# A minibinder interface with metalloproteinase inhibitor 1-like isoform X1

The target, metalloproteinase inhibitor 1-like isoform X1 from Sphaerodactylus townsendi: MGSAEVYGFVAVRLLILTLLANSSAACYCDKRFHKELWKQACVSDFVVQGRFADAVIGQPRWNWARYIFETSEIFKKPESLEWSNSLYTQLQGYNCGYKHEQPFHNLEFVVTGYMAQDIPAINVCSFIKLRKRIPEKQIQDLRAKVDTECNRMPGFFDMLNHGTSIDSKNCAFSGTWQRWR

The starting minibinder, 68 residues long: DLEAFLNSLLKIIDAVFNDTDPDDDDDSDYYYHFSDEQKEMIKAFVRALRSQGFSRKQIKRLFRLAVQ

In silico complex, binder last:
């Protein structure tokens, strides 16, 4: 192993250790159900279709942002929730926050997420895809199965017993402290 | 989860050599999502190694060894 290769390895090793030690900088996602939208819907708190219209920073929650989301269809929501046109996400500095990089307007998305107490929330691990890129069979299965077939999928009763969506468990901050701006 | 971590790093290496943004449309069941700061740090390291003459394959080997 030549000296240049040794320096290269040491430098890369230090980078890896820095990435692992700075745990607030990485977000681990479980996307097992993203290939079958109706299954993802079963383990999500809500599933909606619409367009991102705007973003508002400086929400009452100091580390959250709010997207104005003009909803065109609700596939699933909590029974008692009056659906609003807002999707919340943590600020990008925490690595699980969703940054919308597509143009606002004109693009329809299907979005899954979780309820952070009483607000609908999304993160980088949520299912967020252009409606036009979703095979129509997946939408048909979602409409047909989300109300009646969830008890037939593995692990569903664990979600019911814990009372939380898998979306909220898909993305974990490994840091414990947040700097207030 | 080290496999998912490594796979995410390997995608960033490919993005540097392909002169593209990393593609997170991969249908991997598990992956790490790096922050913008982390992505730029990783890209800077990959570019530095490339500028010293390391090939894509050599850089990937170094990352695989370093993650173990």
């Amino acid at each position: 192993m030549g000296s240049a290769e040794v320096y290269g390895f040491v430098a890369v090793r230090l980078l890896i250790l820095t990435l692992l030690a700075n745990s607030s900088a990485a977000c681990y996602c479980d996307k097992r159900f993203h290939k079958e939208l109706w299954k993802q819907a079963c383990v999500s708190d809500f599933v909606v279709q619409g367009r991102f219209a705007d973003a508002v920073i400086g929400q009452p929650r100091w580390n959250w942002a709010r997207y104005i989301f003009e909803t065109s269809e609700i596939f699933k929501k909590p029974e008692s929730l009056e659906w609003s046109n807002s999707l919340y996400t943590q600020l990008q500095g925490y690595n699980c926050g969703y940054k919308h990089e597509q143009p606002f307007h004109n693009l329809e998305f299907v979005v899954t997420g979780y309820m952070a107490q009483d607000i609908p929330a999304i993160n980088v691990c949520s299912f967020i895809k252009l409606r036009k890129r979703i095979p129509e069979k997946q939408i048909q299965d979602l409409r047909a199965k989300v109300d009646t077939e969830c008890n037939r999928m593995p692990g569903f009763f664990d979600m019911l017993n814990h009372g939380t969506s898998i979306d909220s468990k898909n993305c974990a901050f490994s840091g414990t402290w947040q700097r207030w701006r | 989860d080290l496999e998912a971590f490594l796979n995410s790093l390997l995608k960033i290496i490919d993005a540097v050599f392909n002169d593209t943004d990393p593609d997170d449309d991969d249908d991997s069941d598990y992956y790490y999502h790096f922050s913008d700061e982390q992505k730029e740090m990783i890209k800077a390291f990959v570019r530095a190694l490339r500028s010293q003459g390391f090939s894509r394959k050599q850089i990937k080997r170094l990352f695989r060894l370093a993650v173990q």

The site has two parts. A largely nonpolar target helix, from about A4 to L20, lies against the binder's three helices. Beside it, the target strand from A26 to D30 pairs with the binder's strand through backbone hydrogen bonds, and the basic target residues that follow, K31, R32 and K35, meet an acidic binder loop.

Every structure and binding outcome described here is computed, with none measured in the laboratory. Each variant is made from the parent sequence, meaning the best design up to that point, and is compared with it. Edited positions are always the binder's.

## The target helix and the loop that follows it

The first variant, L to Y at position 62, leaves computed binding about the same. In the binder's third helix, leucine rests against target G8 and F9. Tyrosine keeps these neighbors and also reaches target E5 and V12, while binder F54 trades target E5 for G8. The ring appears to fit without offering a net advantage, and leucine stays.

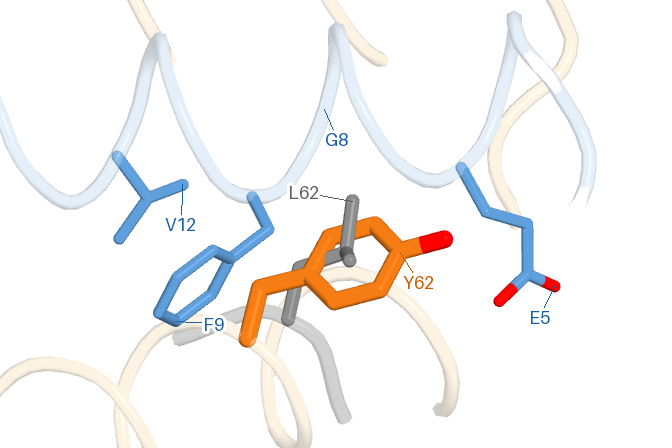
L to Y at position 62, with the old side chain in gray, the new one in orange, and target E5, G8, F9 and V12 in blue. In every panel, a dashed line is a polar contact in that particular model; the text goes by what most predictions agree on, which may be fewer bonds.

Q to N at position 38 brings a predicted gain. Glutamine, in the second helix, lies against target L19. Asparagine keeps that contact, adds target A25 and hydrogen-bonds to its backbone, while binder F34 comes to rest on target A26. Being one methylene shorter probably places the amide where it can engage the target's main chain. This variant becomes the parent sequence.

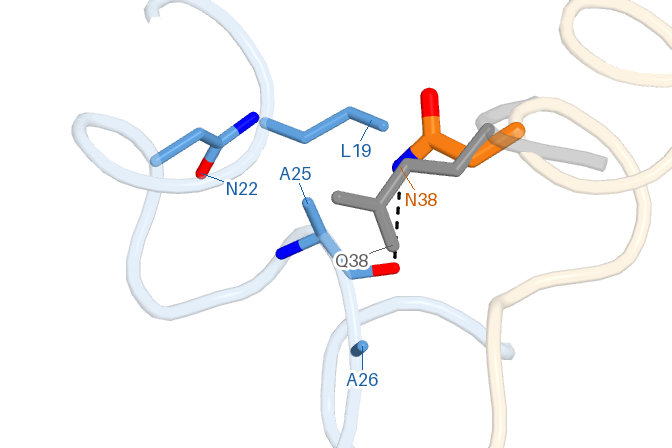
Q to N at position 38, beside target L19, N22, A25 and A26.

Repeated in the new parent sequence, L to Y at position 62 again makes no clear difference to predicted affinity. Leucine here contacts only target F9, whereas tyrosine spans E5, G8, F9 and V12. Binder F54 leaves target E5 for A4 and G8, so the wider footprint again comes with a rearrangement next door. The edit is not kept.

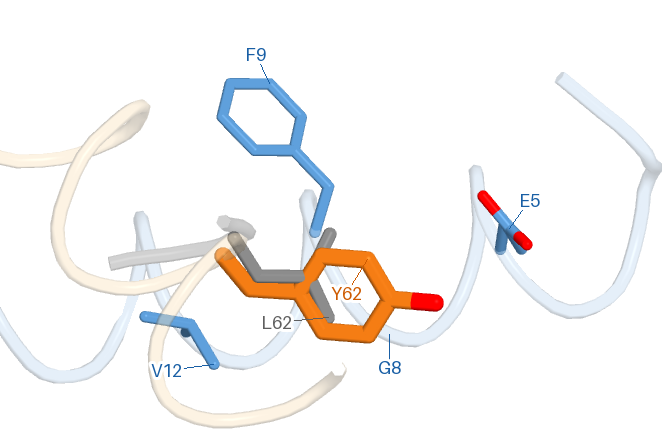
L to Y at position 62, facing target E5, G8, F9 and V12.

## The paired strands and their surroundings

Together, Y to K at position 32 and L to K at position 62 cause a large predicted loss. In the parent sequence, binder Y32 covers target A26 and Y28, and binder L62 meets target F9. The variant cannot be placed reliably on the target, so its contacts are unknown. Putting charges against nonpolar surfaces is a plausible cost, but either lysine could be responsible, and both are dropped.

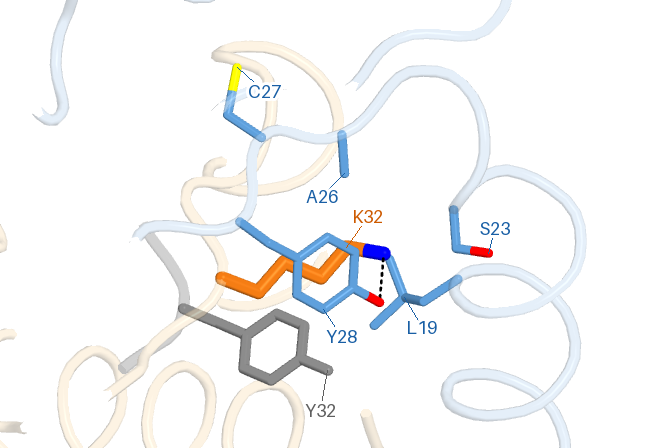
Y to K at position 32, with target L19, S23, A26, C27 and Y28.

F to V at position 34 is disfavored by the calculation. The phenylalanine sits at the end of the binder strand against target A26, and with valine the model no longer settles on a trustworthy complex. A short side chain that branches close to the backbone may fill this space poorly. Phenylalanine is retained.

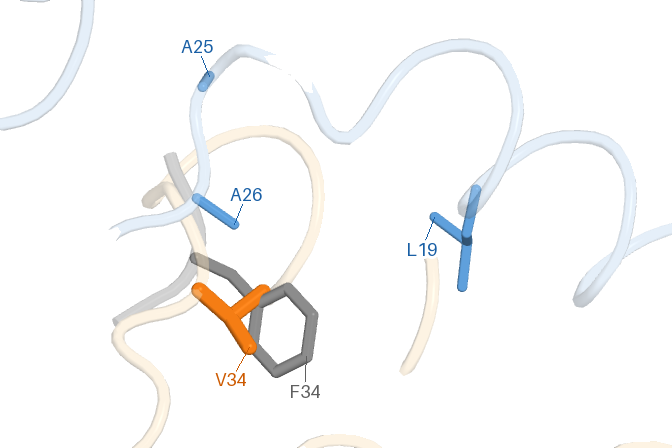
F to V at position 34, near target L19, A25 and A26.

## The rim of the interface

Computed binding goes up sharply with L to P at position 2. Leucine, at the start of the first helix, only grazes target L20, while proline lies against W180 and R181 at the target's C terminus. Binder F5 also reaches target W180, binder D1 hydrogen-bonds to target Y28, and binder D36 forms a salt bridge with target K99. Proline suits the first turn of a helix and often stacks with aromatic rings, and either property could contribute. The edit joins N38 in the parent sequence.

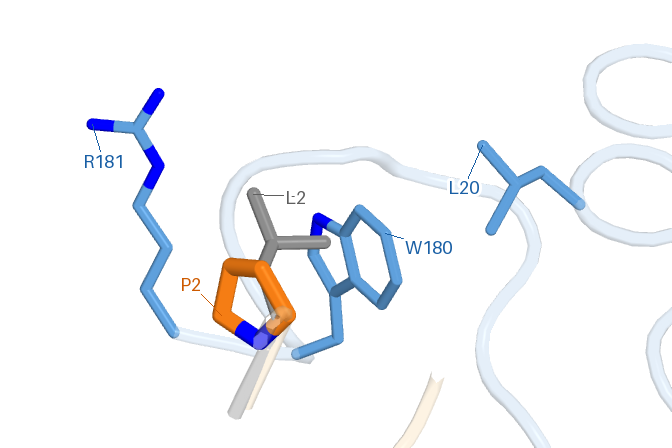
L to P at position 2, with target L20, W180 and R181.

With F to I at position 54, predicted affinity decreases. Phenylalanine extends from a binder loop to target E5, but isoleucine finds no consistent partner. Binder F45 also loses target V12, although binder Y31 gains contact with target C29. The ring's longer reach seems to help seat this end of the target helix, and the parent sequence stands.

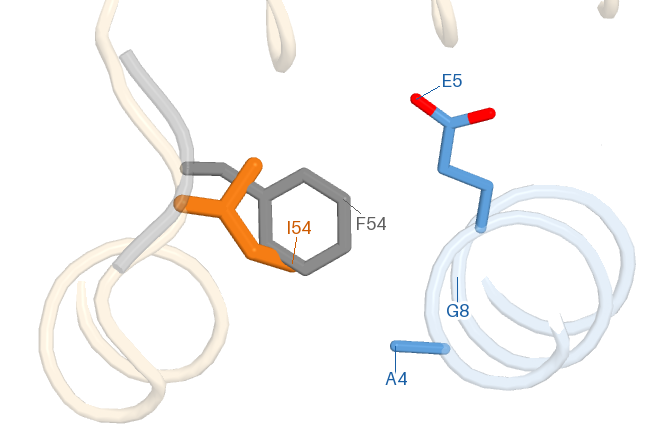
F to I at position 54, opposite target A4, E5 and G8.

The pair D to E at position 1 and D to Q at position 29 is predicted to diminish binding. Glutamate still touches target Y28 but lacks aspartate's hydrogen bond to it. Glutamine preserves the backbone pairing with target K31 and R32, yet nearby binder D27 loses its backbone hydrogen bond to target K35. The lost bonds, or less negative charge beside a basic patch, could explain the result. Both aspartates stay.

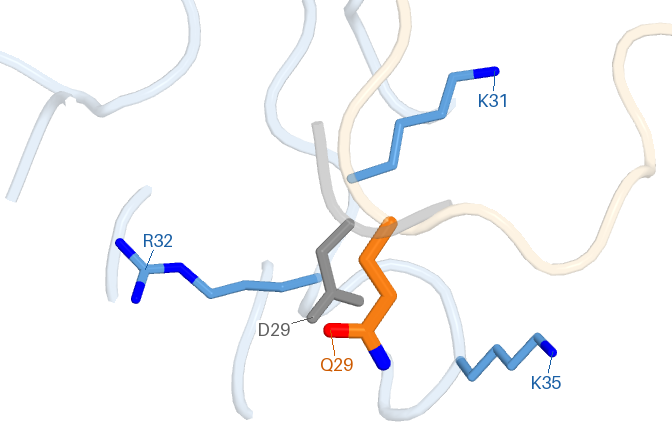
D to Q at position 29, alongside target K31, R32 and K35.

## Around target A25, A26 and I16

Combining F to L at position 34 with N to S at position 38 leaves predicted affinity essentially level. Leucine takes over the contact with target A26. Serine keeps the hydrogen bond to the backbone of target A25, and binder S35 now bonds there too, but binder positions 38 and 41 both lose target L19. The edits may each be neutral or may offset each other, and the variant is not adopted.

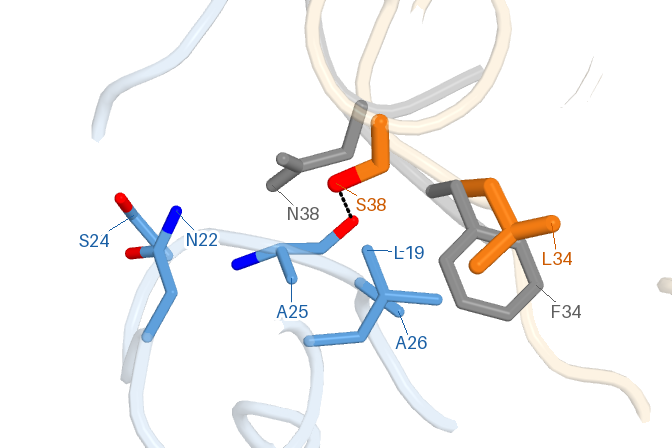
N to S at position 38 and F to L at position 34, with target L19, N22, S24, A25 and A26.

Computed binding goes down when Y to F at position 32 accompanies V to A at position 67. Phenylalanine covers target A26 and Y28 as tyrosine does, but alanine hardly reaches target I16, valine's partner. Binder L9 picks up I16 while binder F5 loses it, and binder P2 and F5 both lose target W180. Looser packing around I16 is a reasonable explanation, though the missing hydroxyl may matter too. Neither edit is kept.

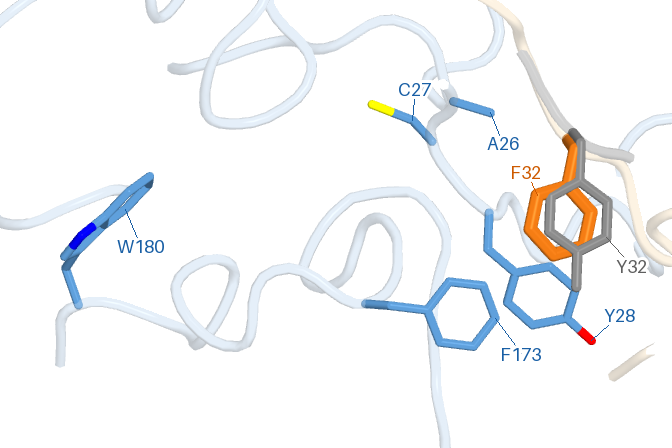
Y to F at position 32, among target A26, C27, Y28, F173 and W180.

P to Y at position 2 with V to E at position 67 is strongly disfavored by the calculation. Tyrosine contacts target I16 in place of W180 and R181, while glutamate gives up I16 and holds no lasting contact. Binder F5 loses target I16 and W180, and the salt bridge from binder D36 to target K99 disappears. Removing proline and putting a charge beside a nonpolar helix may both cost something. The parent sequence is unchanged.

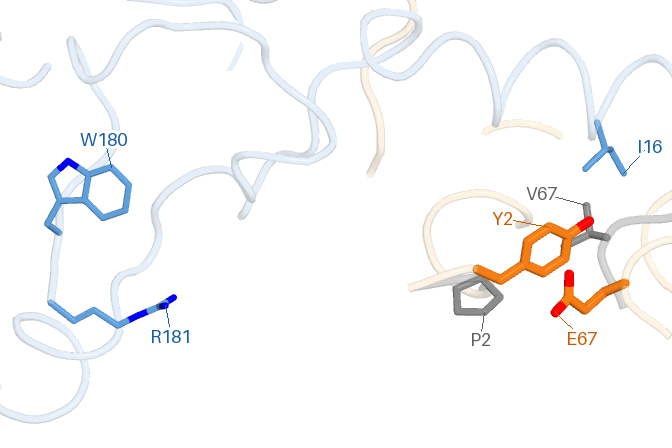
V to E at position 67 and P to Y at position 2, with target I16, W180 and R181.

S to A at position 28 together with N to S at position 38 is predicted to boost binding. Position 28 only brushes target K31, before and after. Serine at 38 repeats its earlier pattern: it and binder S35 hydrogen-bond to the backbone of target A25, while positions 38 and 41 release target L19. The same pattern brings no gain alongside leucine at 34, so the contacts do not reveal which edit helps. Both enter the parent sequence.

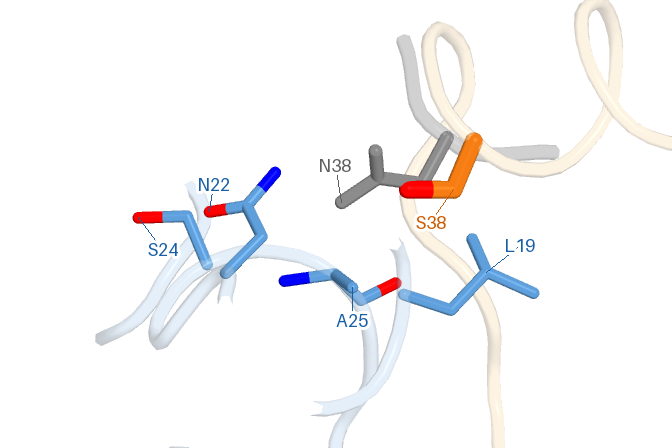
N to S at position 38, beside target L19, N22, S24 and A25.

A predicted loss follows from S to Q at position 38 with F to T at position 45. Glutamine touches target L19 and A25, but the hydrogen bonds to A25 from binder positions 35 and 38 vanish, and binder Y32 loses target A26. Threonine retains only L15 of the target patch A11, V12 and L15 that phenylalanine covers. New contacts from binder D25 to target R133 and binder I42 to target L15 apparently do not compensate, and the variant is set aside.

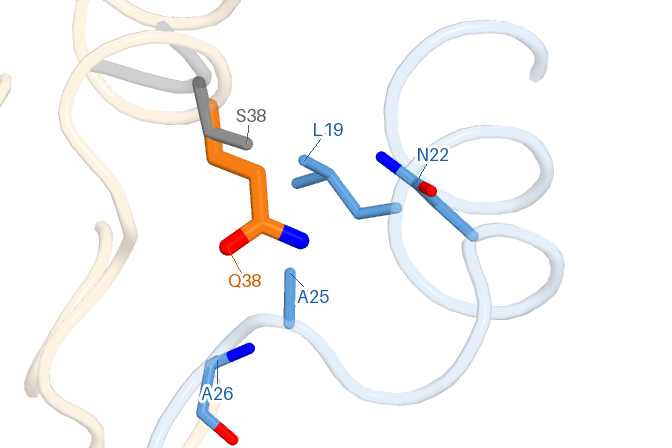
S to Q at position 38, near target L19, N22, A25 and A26.

## Across the strand and helix faces

Predicted affinity decreases steeply with Y to Q at position 32 and R to E at position 61. The parent's tyrosine lies among target A26, Y28 and F173, and its arginine forms a salt bridge with target E5. The variant's placement is too uncertain to read contacts from. Losing the ring and setting an acid opposite E5 are both plausible causes, and neither edit is carried forward.

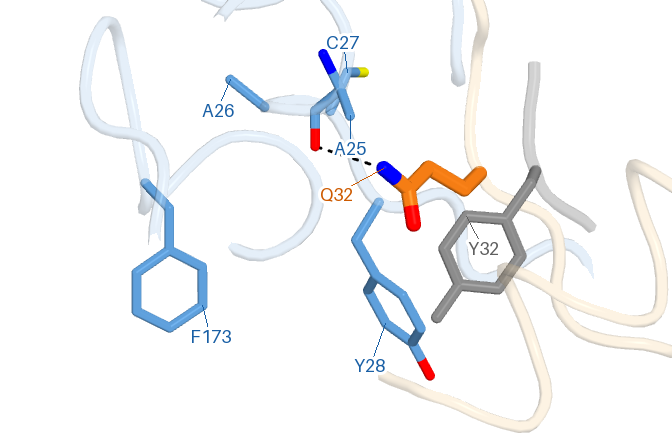
Y to Q at position 32, with target A25, A26, C27, Y28 and F173.

P to G at position 2 plus F to I at position 34 gives a large predicted loss. Proline has no persistent target contact in this parent sequence and glycine only skims target W180, so any cost there may come from a more flexible backbone. Isoleucine makes marginal contact with target A25 and A26, where phenylalanine sits firmly on A26. Binder Y32 gains target C27, but binder F5 loses target L19. The two effects cannot be separated, and both edits are discarded.

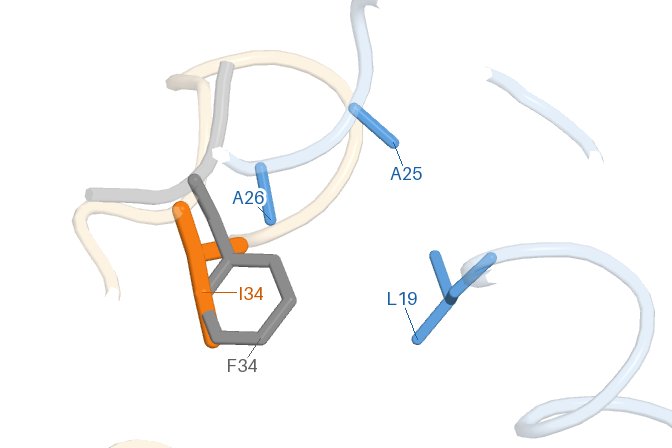
F to I at position 34, facing target L19, A25 and A26.

M to F at position 41 is neither favored nor disfavored by the calculation. Both side chains rest against target L15, suggesting that either nonpolar shape serves. Elsewhere, binder D24 gains a backbone hydrogen bond to target K31 with no evident benefit. Methionine remains.

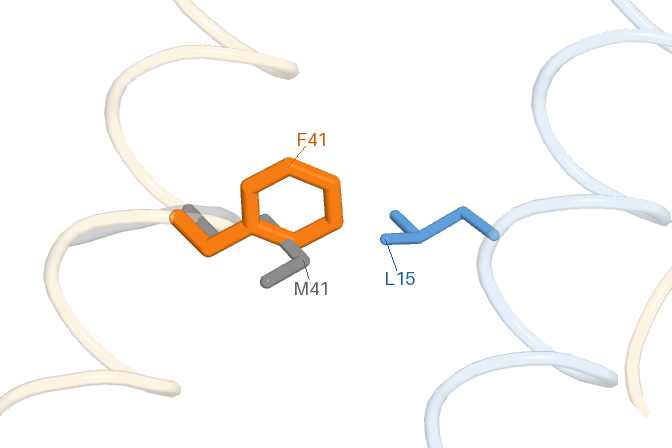
M to F at position 41, next to target L15.

L to P at position 65 is predicted to diminish binding. Leucine lies against target F9, whereas proline scarcely meets F9 or R13. Neighboring binder A66 loses target F9 and V12, along with its backbone hydrogen bond to target R13. Proline lacks the amide hydrogen needed this late in a helix and probably distorts the last turn. Leucine is kept.

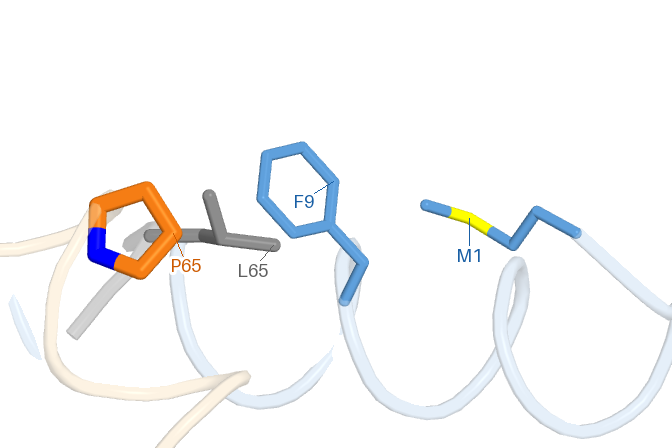
L to P at position 65, with target M1 and F9.

With L to V at position 62, computed binding holds about steady. Valine contacts target V12 in place of leucine's partners G8 and F9, apparently exchanging one nonpolar contact for a comparable one. The parent sequence stays as it is.

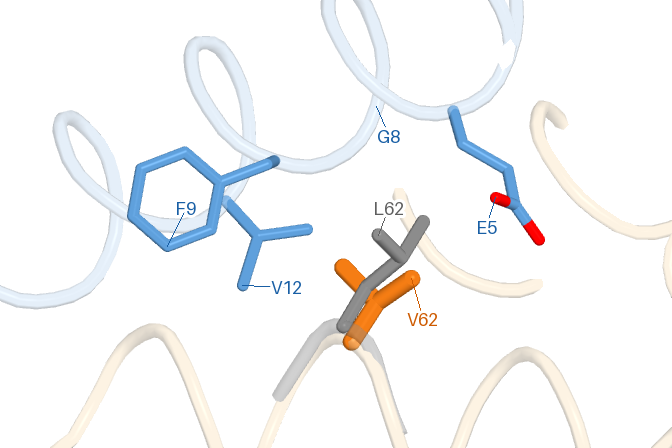
L to V at position 62, opposite target E5, G8, F9 and V12.

## The whole interface

The best design overall: DPEAFLNSLLKIIDAVFNDTDPDDDDDADYYYHFSDESKEMIKAFVRALRSQGFSRKQIKRLFRLAVQ

It carries L to P at position 2, S to A at position 28, and Q to S at position 38, the last by way of asparagine. Its complex is modelled with confidence, and its predicted gain over the starting design is large.

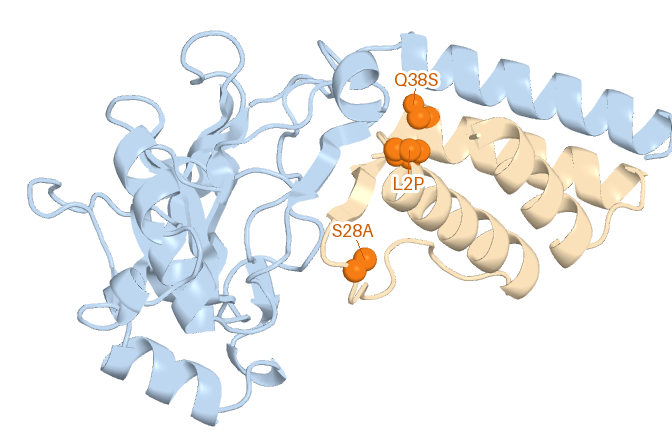
The whole final complex, with the target in pale blue, the binder in pale orange, and side chains that differ from the start as orange spheres.

Along the target helix, the predictions favor broad nonpolar cover. Binder F5, M41, I42, F45, F63, L65, A66 and V67 supply it, with F54 and R61 meeting target E5. Position 54 prefers phenylalanine to isoleucine. Variants that shrink position 45, shrink or charge position 67, or reverse the charge at 61 are disfavored, although each also carries a second edit. There is latitude at position 62, which accepts leucine, tyrosine or valine, and at 41, which accepts methionine or phenylalanine. Extra bulk brings no predicted gain at either, and lysine at 62 appears only in a strongly disfavored pair.

Along the target strand, the favored designs pair binder Y31 and H33 with the target backbone, keep an aromatic ring at position 32, and retain the flanking aspartates at 1 and 29. The evidence for those three side chains comes from paired edits. Position 34 suits phenylalanine and may tolerate leucine, while variants with valine or isoleucine there lose computed binding. Position 38 does best with a short polar side chain, serine or asparagine, that can hydrogen-bond to the backbone of target A25.

The predictions also favor proline at position 2, the clearest gain from a single edit. Its contact with the target's C terminus does not persist in the final design, so its value may lie partly in shaping the start of the first helix. Late in the third helix, at position 65, the same residue is one to avoid.